# Fitting a nanobody to a mixed surface on a bacterial thioesterase domain

This site asks a binder to cover small hydrophobic patches scattered among charged side chains and backbone groups. Burying the patches is generally favorable, but any polar group stripped of water along the way needs a new partner. The target is a thioesterase domain-containing protein from Gammaproteobacteria, and the binder is a nanobody. All structures and outcomes here are model predictions, and experiments might show something different.

Target sequence: MMFRRQTTLEQLNALSRNTLMEPLGIVFTELGTDFLRATMPVGTRTHQPYGLLHGGASAALAETLGSTAAGLCVGEDEGVVGIEINANHLRGVREGVVTGTARPLHVGRSTQVWEMRIEDAAGELVCISRLTLAVIRRRS

Starting nanobody: QVQLQESGGGLVQPGGSLRLSCAASGDTLGLAAMGWYRQSPGKQRELVATISSGGNIFHVYSVKGRFTISRENAKNAWYLQMNSLKPEDTGVYYCHAQDFAWFMSWGQGTQVTVSS

Numbering is sequential along each chain and follows no antibody scheme. At the start, the binder's Leu47, Asn56 and Phe58 meet the target's helix and loop from Glu10 to Arg17. The binder's third variable loop, CDR3, lies among target Arg5, Glu76 to Val80, and Ile136 to Arg138. Each mutant is built on and compared with the incumbent, the best design so far. Swaps always name binder residues.

## 1. Phe103His

Phe103His underperforms the starting design in silico by a wide margin. The phenylalanine lies between two target segments, Asp77 to Gly79 and Ile136 to Arg138. The mutant cannot be placed reliably, so its contacts are unknown, but a smaller, more polar ring plausibly fills this space poorly.

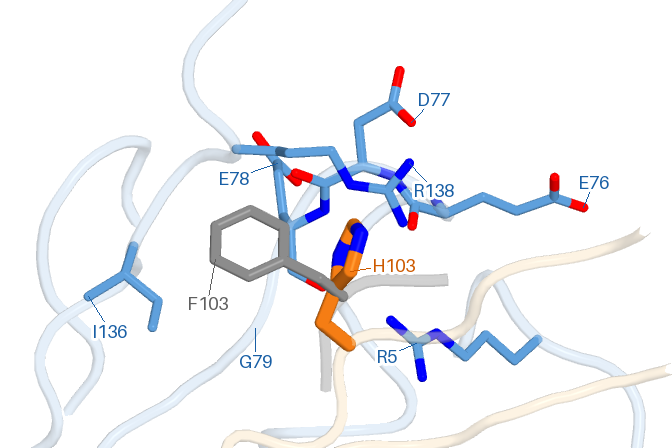
Phe103His, with the old side chain in gray, the new one in orange and target residues, including Glu78, Ile136 and Arg138, in blue. In every panel, a dashed line is a polar contact in that particular model; the description keeps to bonds found in a majority of the models.

## 2. Trp102Gln

With Trp102Gln, the design badly underperforms in silico. The tryptophan rests against target Arg5, Thr68, Gly71 and Val80, and its backbone hydrogen-bonds to Arg5. No dependable binding geometry emerges with glutamine, which probably cannot replace the broad nonpolar face of the indole.

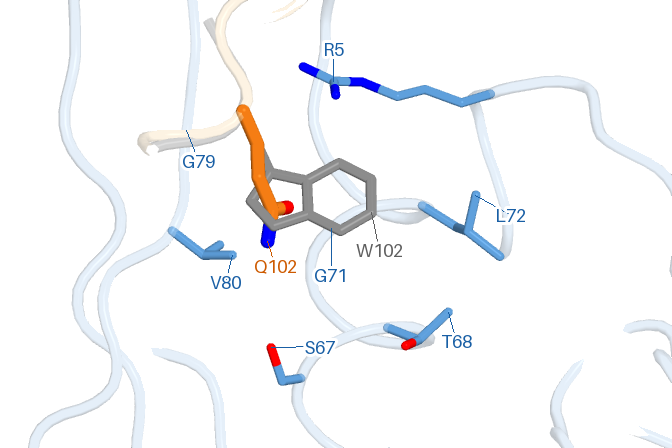
Trp102Gln among target Arg5, Thr68, Gly71, Leu72 and Val80.

## 3. Leu29Ser + Ala101Leu + Met104Gln

Leu29Ser + Ala101Leu + Met104Gln outperforms the start in silico and becomes the incumbent. Binder Leu101 keeps alanine's backbone hydrogen bond with target Val80 and adds hydrophobic contact with Val81 and Ile136. Binder Gln104 still engages target Arg5 and Arg138 but gives up methionine's packing and backbone bond with Glu76, against which binder Trp106 also stops packing.

Binder position 29 has no lasting contact before or after. The new leucine is a tempting explanation, though the three swaps arrive together.

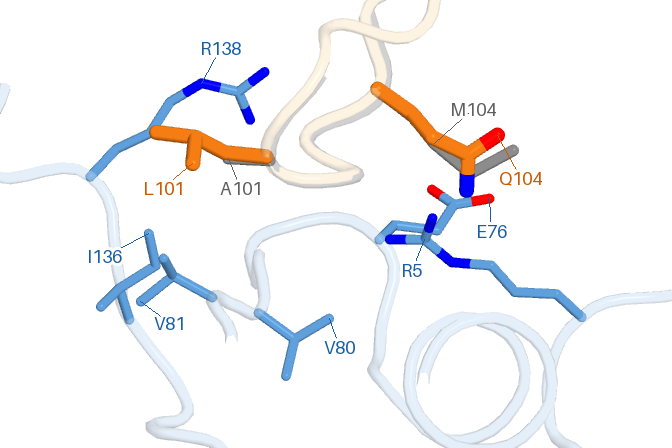
Ala101Leu and Met104Gln with target Arg5, Glu76, Val80, Val81, Ile136 and Arg138.

## 4. Phe103Trp

The Phe103Trp mutant strongly underperforms the incumbent in silico. Tryptophan still touches target Glu78 and Ile136 to Arg138 but loses Asp77 and Gly79, and binder Ser105 loses its hydrogen bond to target Arg138. The larger ring apparently cannot settle where phenylalanine does.

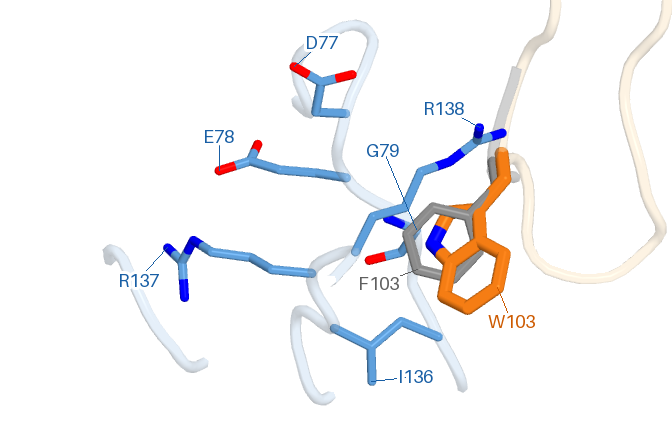
Phe103Trp with target Asp77 to Gly79 and Ile136 to Arg138.

## 5. Ala33Leu

In silico, Ala33Leu outperforms the incumbent and is carried forward. Alanine at this CDR1 position makes no consistent contact, whereas leucine just reaches Gln11 and Leu15 on the target helix. A little extra nonpolar cover may be the benefit, although such light contact is thin evidence. The bond from binder Ser105 to target Arg138 disappears here too, so it seems dispensable.

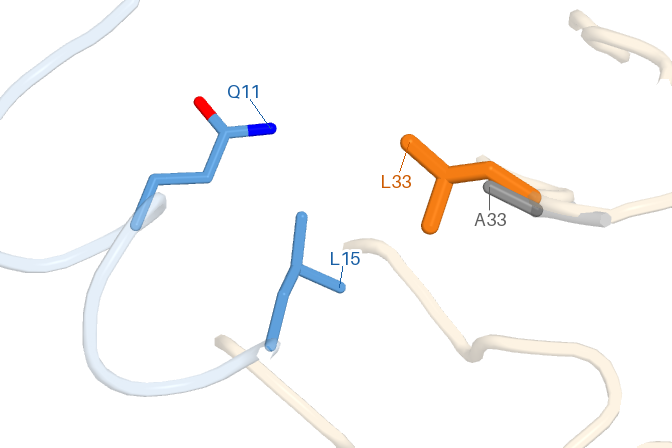
Ala33Leu beside target Gln11 and Leu15.

## 6. Phe103Tyr

Phe103Tyr underperforms in silico, so phenylalanine stays. Tyrosine keeps the same neighbors and adds a hydrogen bond to the backbone of target Arg137. Elsewhere, binder Gln1 leaves target Arg138, and binder Trp106 loses its hydrogen bond to target Glu76. Accommodating the hydroxyl may shift the binder enough to cost more than the new bond returns.

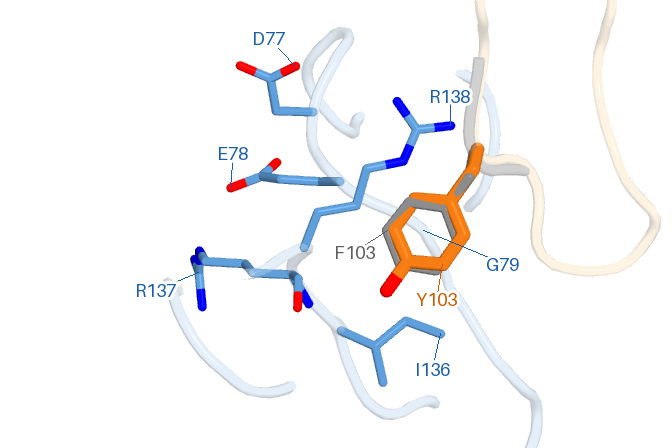
Phe103Tyr with target Asp77, Glu78, Gly79, Ile136, Arg137 and Arg138.

## 7. Gln104Met

The reversion Gln104Met performs about level with the incumbent in silico, and glutamine is retained. Methionine recovers its packing and backbone bond with target Glu76, while binder Trp106 and Trp102 gain contact with target Glu76 and Thr68, respectively. These additions bring no evident advantage. The earlier triple mutant therefore probably owes its gain to one or both of its other swaps.

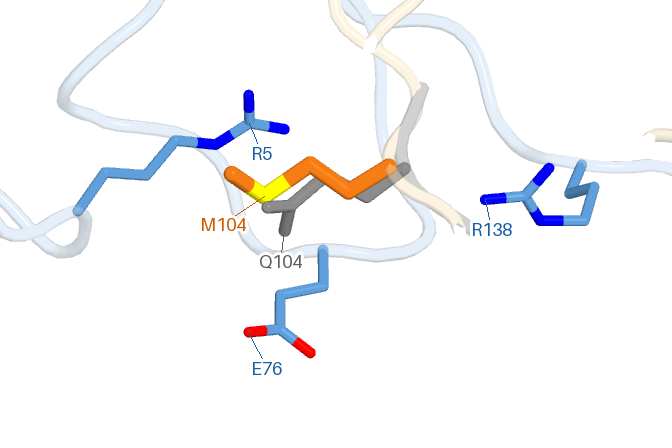
Gln104Met near target Arg5, Glu76 and Arg138.

## 8. Asn56Thr

Asn56Thr underperforms in silico and is dropped. The CDR2 asparagine hydrogen-bonds to the backbone of target Leu15 and Arg17 and lies against both. Threonine only grazes target Ala14, Arg17 and Asn18, and closer contact between binder Leu33 and target Leu15 does not compensate. A short, branched side chain probably cannot reproduce the amide's reach to the backbone.

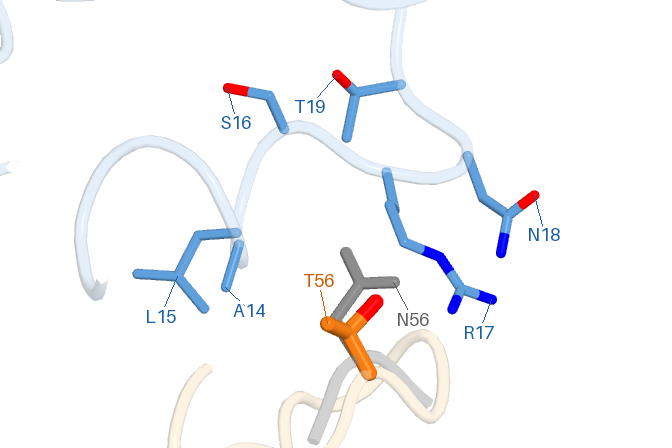
Asn56Thr alongside target Ala14 to Thr19.

## 9. Phe58Leu + Leu101His + Phe103Tyr

Together, Phe58Leu + Leu101His + Phe103Tyr underperform heavily in silico. Binder Leu58 keeps target Glu10 and Gln11 but loses Ala14. Binder His101 preserves leucine's contacts, though it sets a polar ring against hydrophobic target Val81 and Ile136. Binder Tyr103 brings the same new bond as before, and the same losses recur elsewhere. Tyrosine alone costs less, which suggests that at least one of the other swaps adds harm.

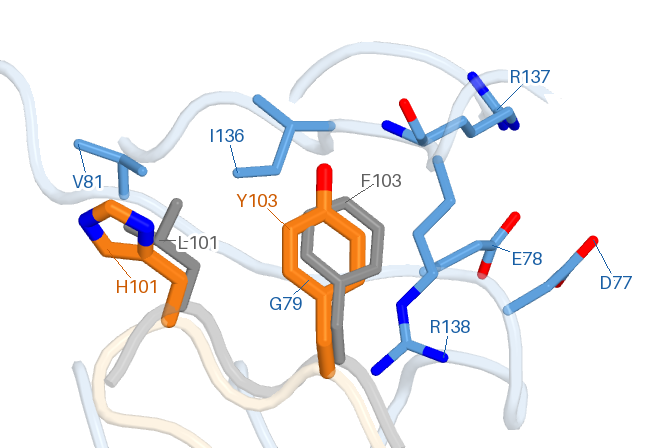
Phe103Tyr and Leu101His with target Asp77 to Gly79, Val81 and Ile136 to Arg138.

## 10. Gly54His

The Gly54His mutant outperforms the incumbent in silico and takes its place. Glycine has no persistent contact, while histidine leans on target Asn18 and hydrogen-bonds to its backbone. The likely benefit is that CDR2 extends its hold along the loop that binder Asn56 already engages.

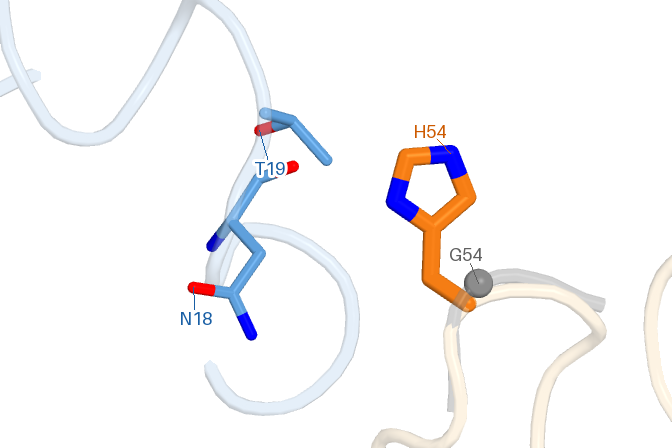
Gly54His next to target Asn18 and Thr19.

## 11. Ser52Val

Ser52Val underperforms sharply in silico. Serine only brushes target Leu15, and valine makes fuller contact with it. However, binder Asn56 loses both its hydrogen bond to the backbone of target Leu15 and its packing against Arg17. The added bulk seems to disturb the neighboring polar contacts.

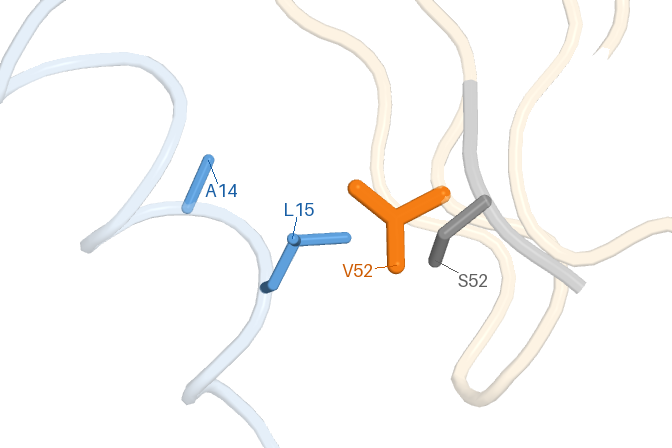
Ser52Val beside target Ala14 and Leu15.

## 12. Gln98Asn

With Gln98Asn, the mutant underperforms in silico. The glutamine, hydrogen-bonded to target Arg5 in the starting design, only skims it in the incumbent, and asparagine does likewise. Binder His54 loses its bond to the backbone of target Asn18, but the contacts do not explain how this swap affects CDR2.

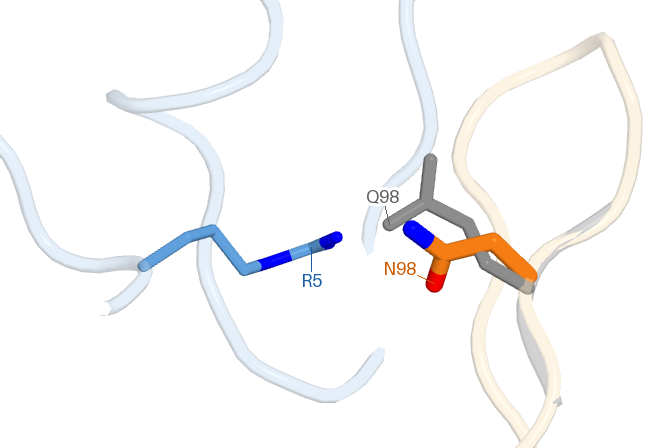
Gln98Asn near target Arg5.

## 13. Asn56Gln + Gln98Lys + Leu101Tyr

The combination Asn56Gln + Gln98Lys + Leu101Tyr greatly underperforms in silico and yields no trustworthy complex. In the incumbent, binder Asn56 bonds to the backbone of target Ala14, Leu15 and Arg17, which a longer amide might overshoot. Lysine could bring positive charge near target Arg5, and tyrosine could crowd target Val81 and Ile136. These possibilities cannot be separated here.

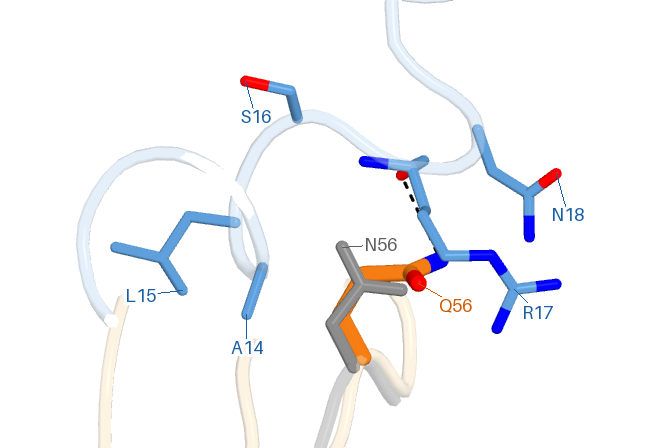
Asn56Gln alongside target Ala14 to Asn18.

## 14. Asn56Val + Leu101Val + Ser105Tyr

Asn56Val + Leu101Val + Ser105Tyr underperforms in silico, leaving the incumbent in place. Binder Val56 still touches target Arg17, but its hydrocarbon side chain cannot make asparagine's hydrogen bonds. Binder Val101 keeps leucine's partners, and Tyr105 meets target Arg138 more fully than serine does. The missing bonds are the likeliest cost, as with threonine at position 56, though this mutant does not isolate them.

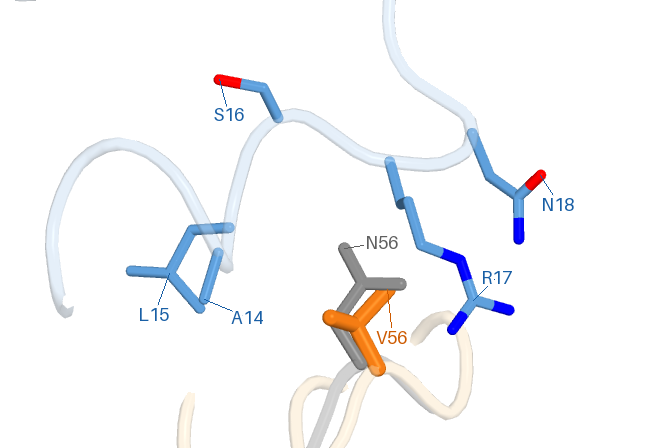
Asn56Val with target Ala14, Leu15, Ser16, Arg17 and Asn18.

## 15. Gln104His

In silico, Gln104His underperforms by a large margin. Histidine keeps glutamine's packing against target Arg5 and its backbone bond to Arg138, and even adds a hydrogen bond to Arg5. The contacts do not account for the result. Since glutamine and methionine both serve, the position may need a flexible chain.

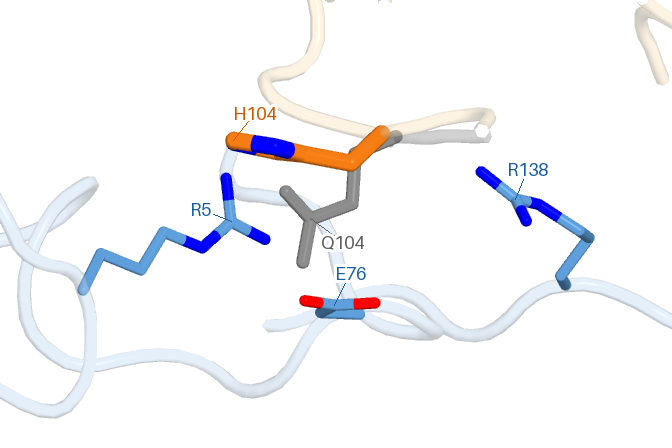
Gln104His among target Arg5, Glu76 and Arg138.

## The resulting design and what the target wants

The best design is mutant 10, which carries Leu29Ser + Ala33Leu + Gly54His + Ala101Leu + Met104Gln. It far outperforms the start in silico, and its interface is predicted with confidence.

Final nanobody: QVQLQESGGGLVQPGGSLRLSCAASGDTSGLALMGWYRQSPGKQRELVATISSHGNIFHVYSVKGRFTISRENAKNAWYLQMNSLKPEDTGVYYCHAQDFLWFQSWGQGTQVTVSS

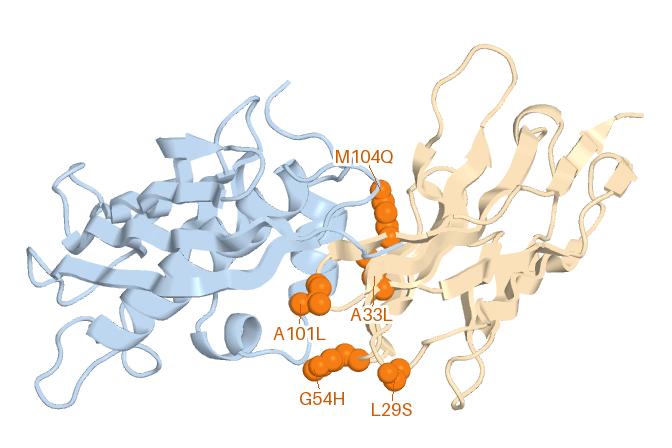
The final complex, with the target in pale blue, the binder in pale orange and side chains that differ from the start as orange spheres.

In CDR3, the predictions favor a closely fitted hydrophobic group: binder Trp102 against target Gly71, Leu72 and Val80, and binder Phe103 between the target segments around Glu78 and Arg137. Phenylalanine is preferred there to histidine, tryptophan and tyrosine. Binder Leu101 appears to suit target Val81 and Ile136, though it is never introduced alone. Position 104 accepts flexible glutamine or methionine, while histidine is disfavored.

At the target's helix and adjoining loop, the predictions favor hydrogen bonds to the backbone from binder Asn56 and His54, with a small serine at 52. The binder's Phe58, Leu47 and, lightly, Leu33 supply nonpolar cover for the helix.

The predictions argue against replacing the aromatics at binder positions 102 and 103, removing the amide at 56, adding branched bulk at 52 or shortening Gln98. Both single swaps that improve predicted binding add contact from positions that had no steady contact, whereas an extra bond at an already engaged position brings no predicted gain in these mutants.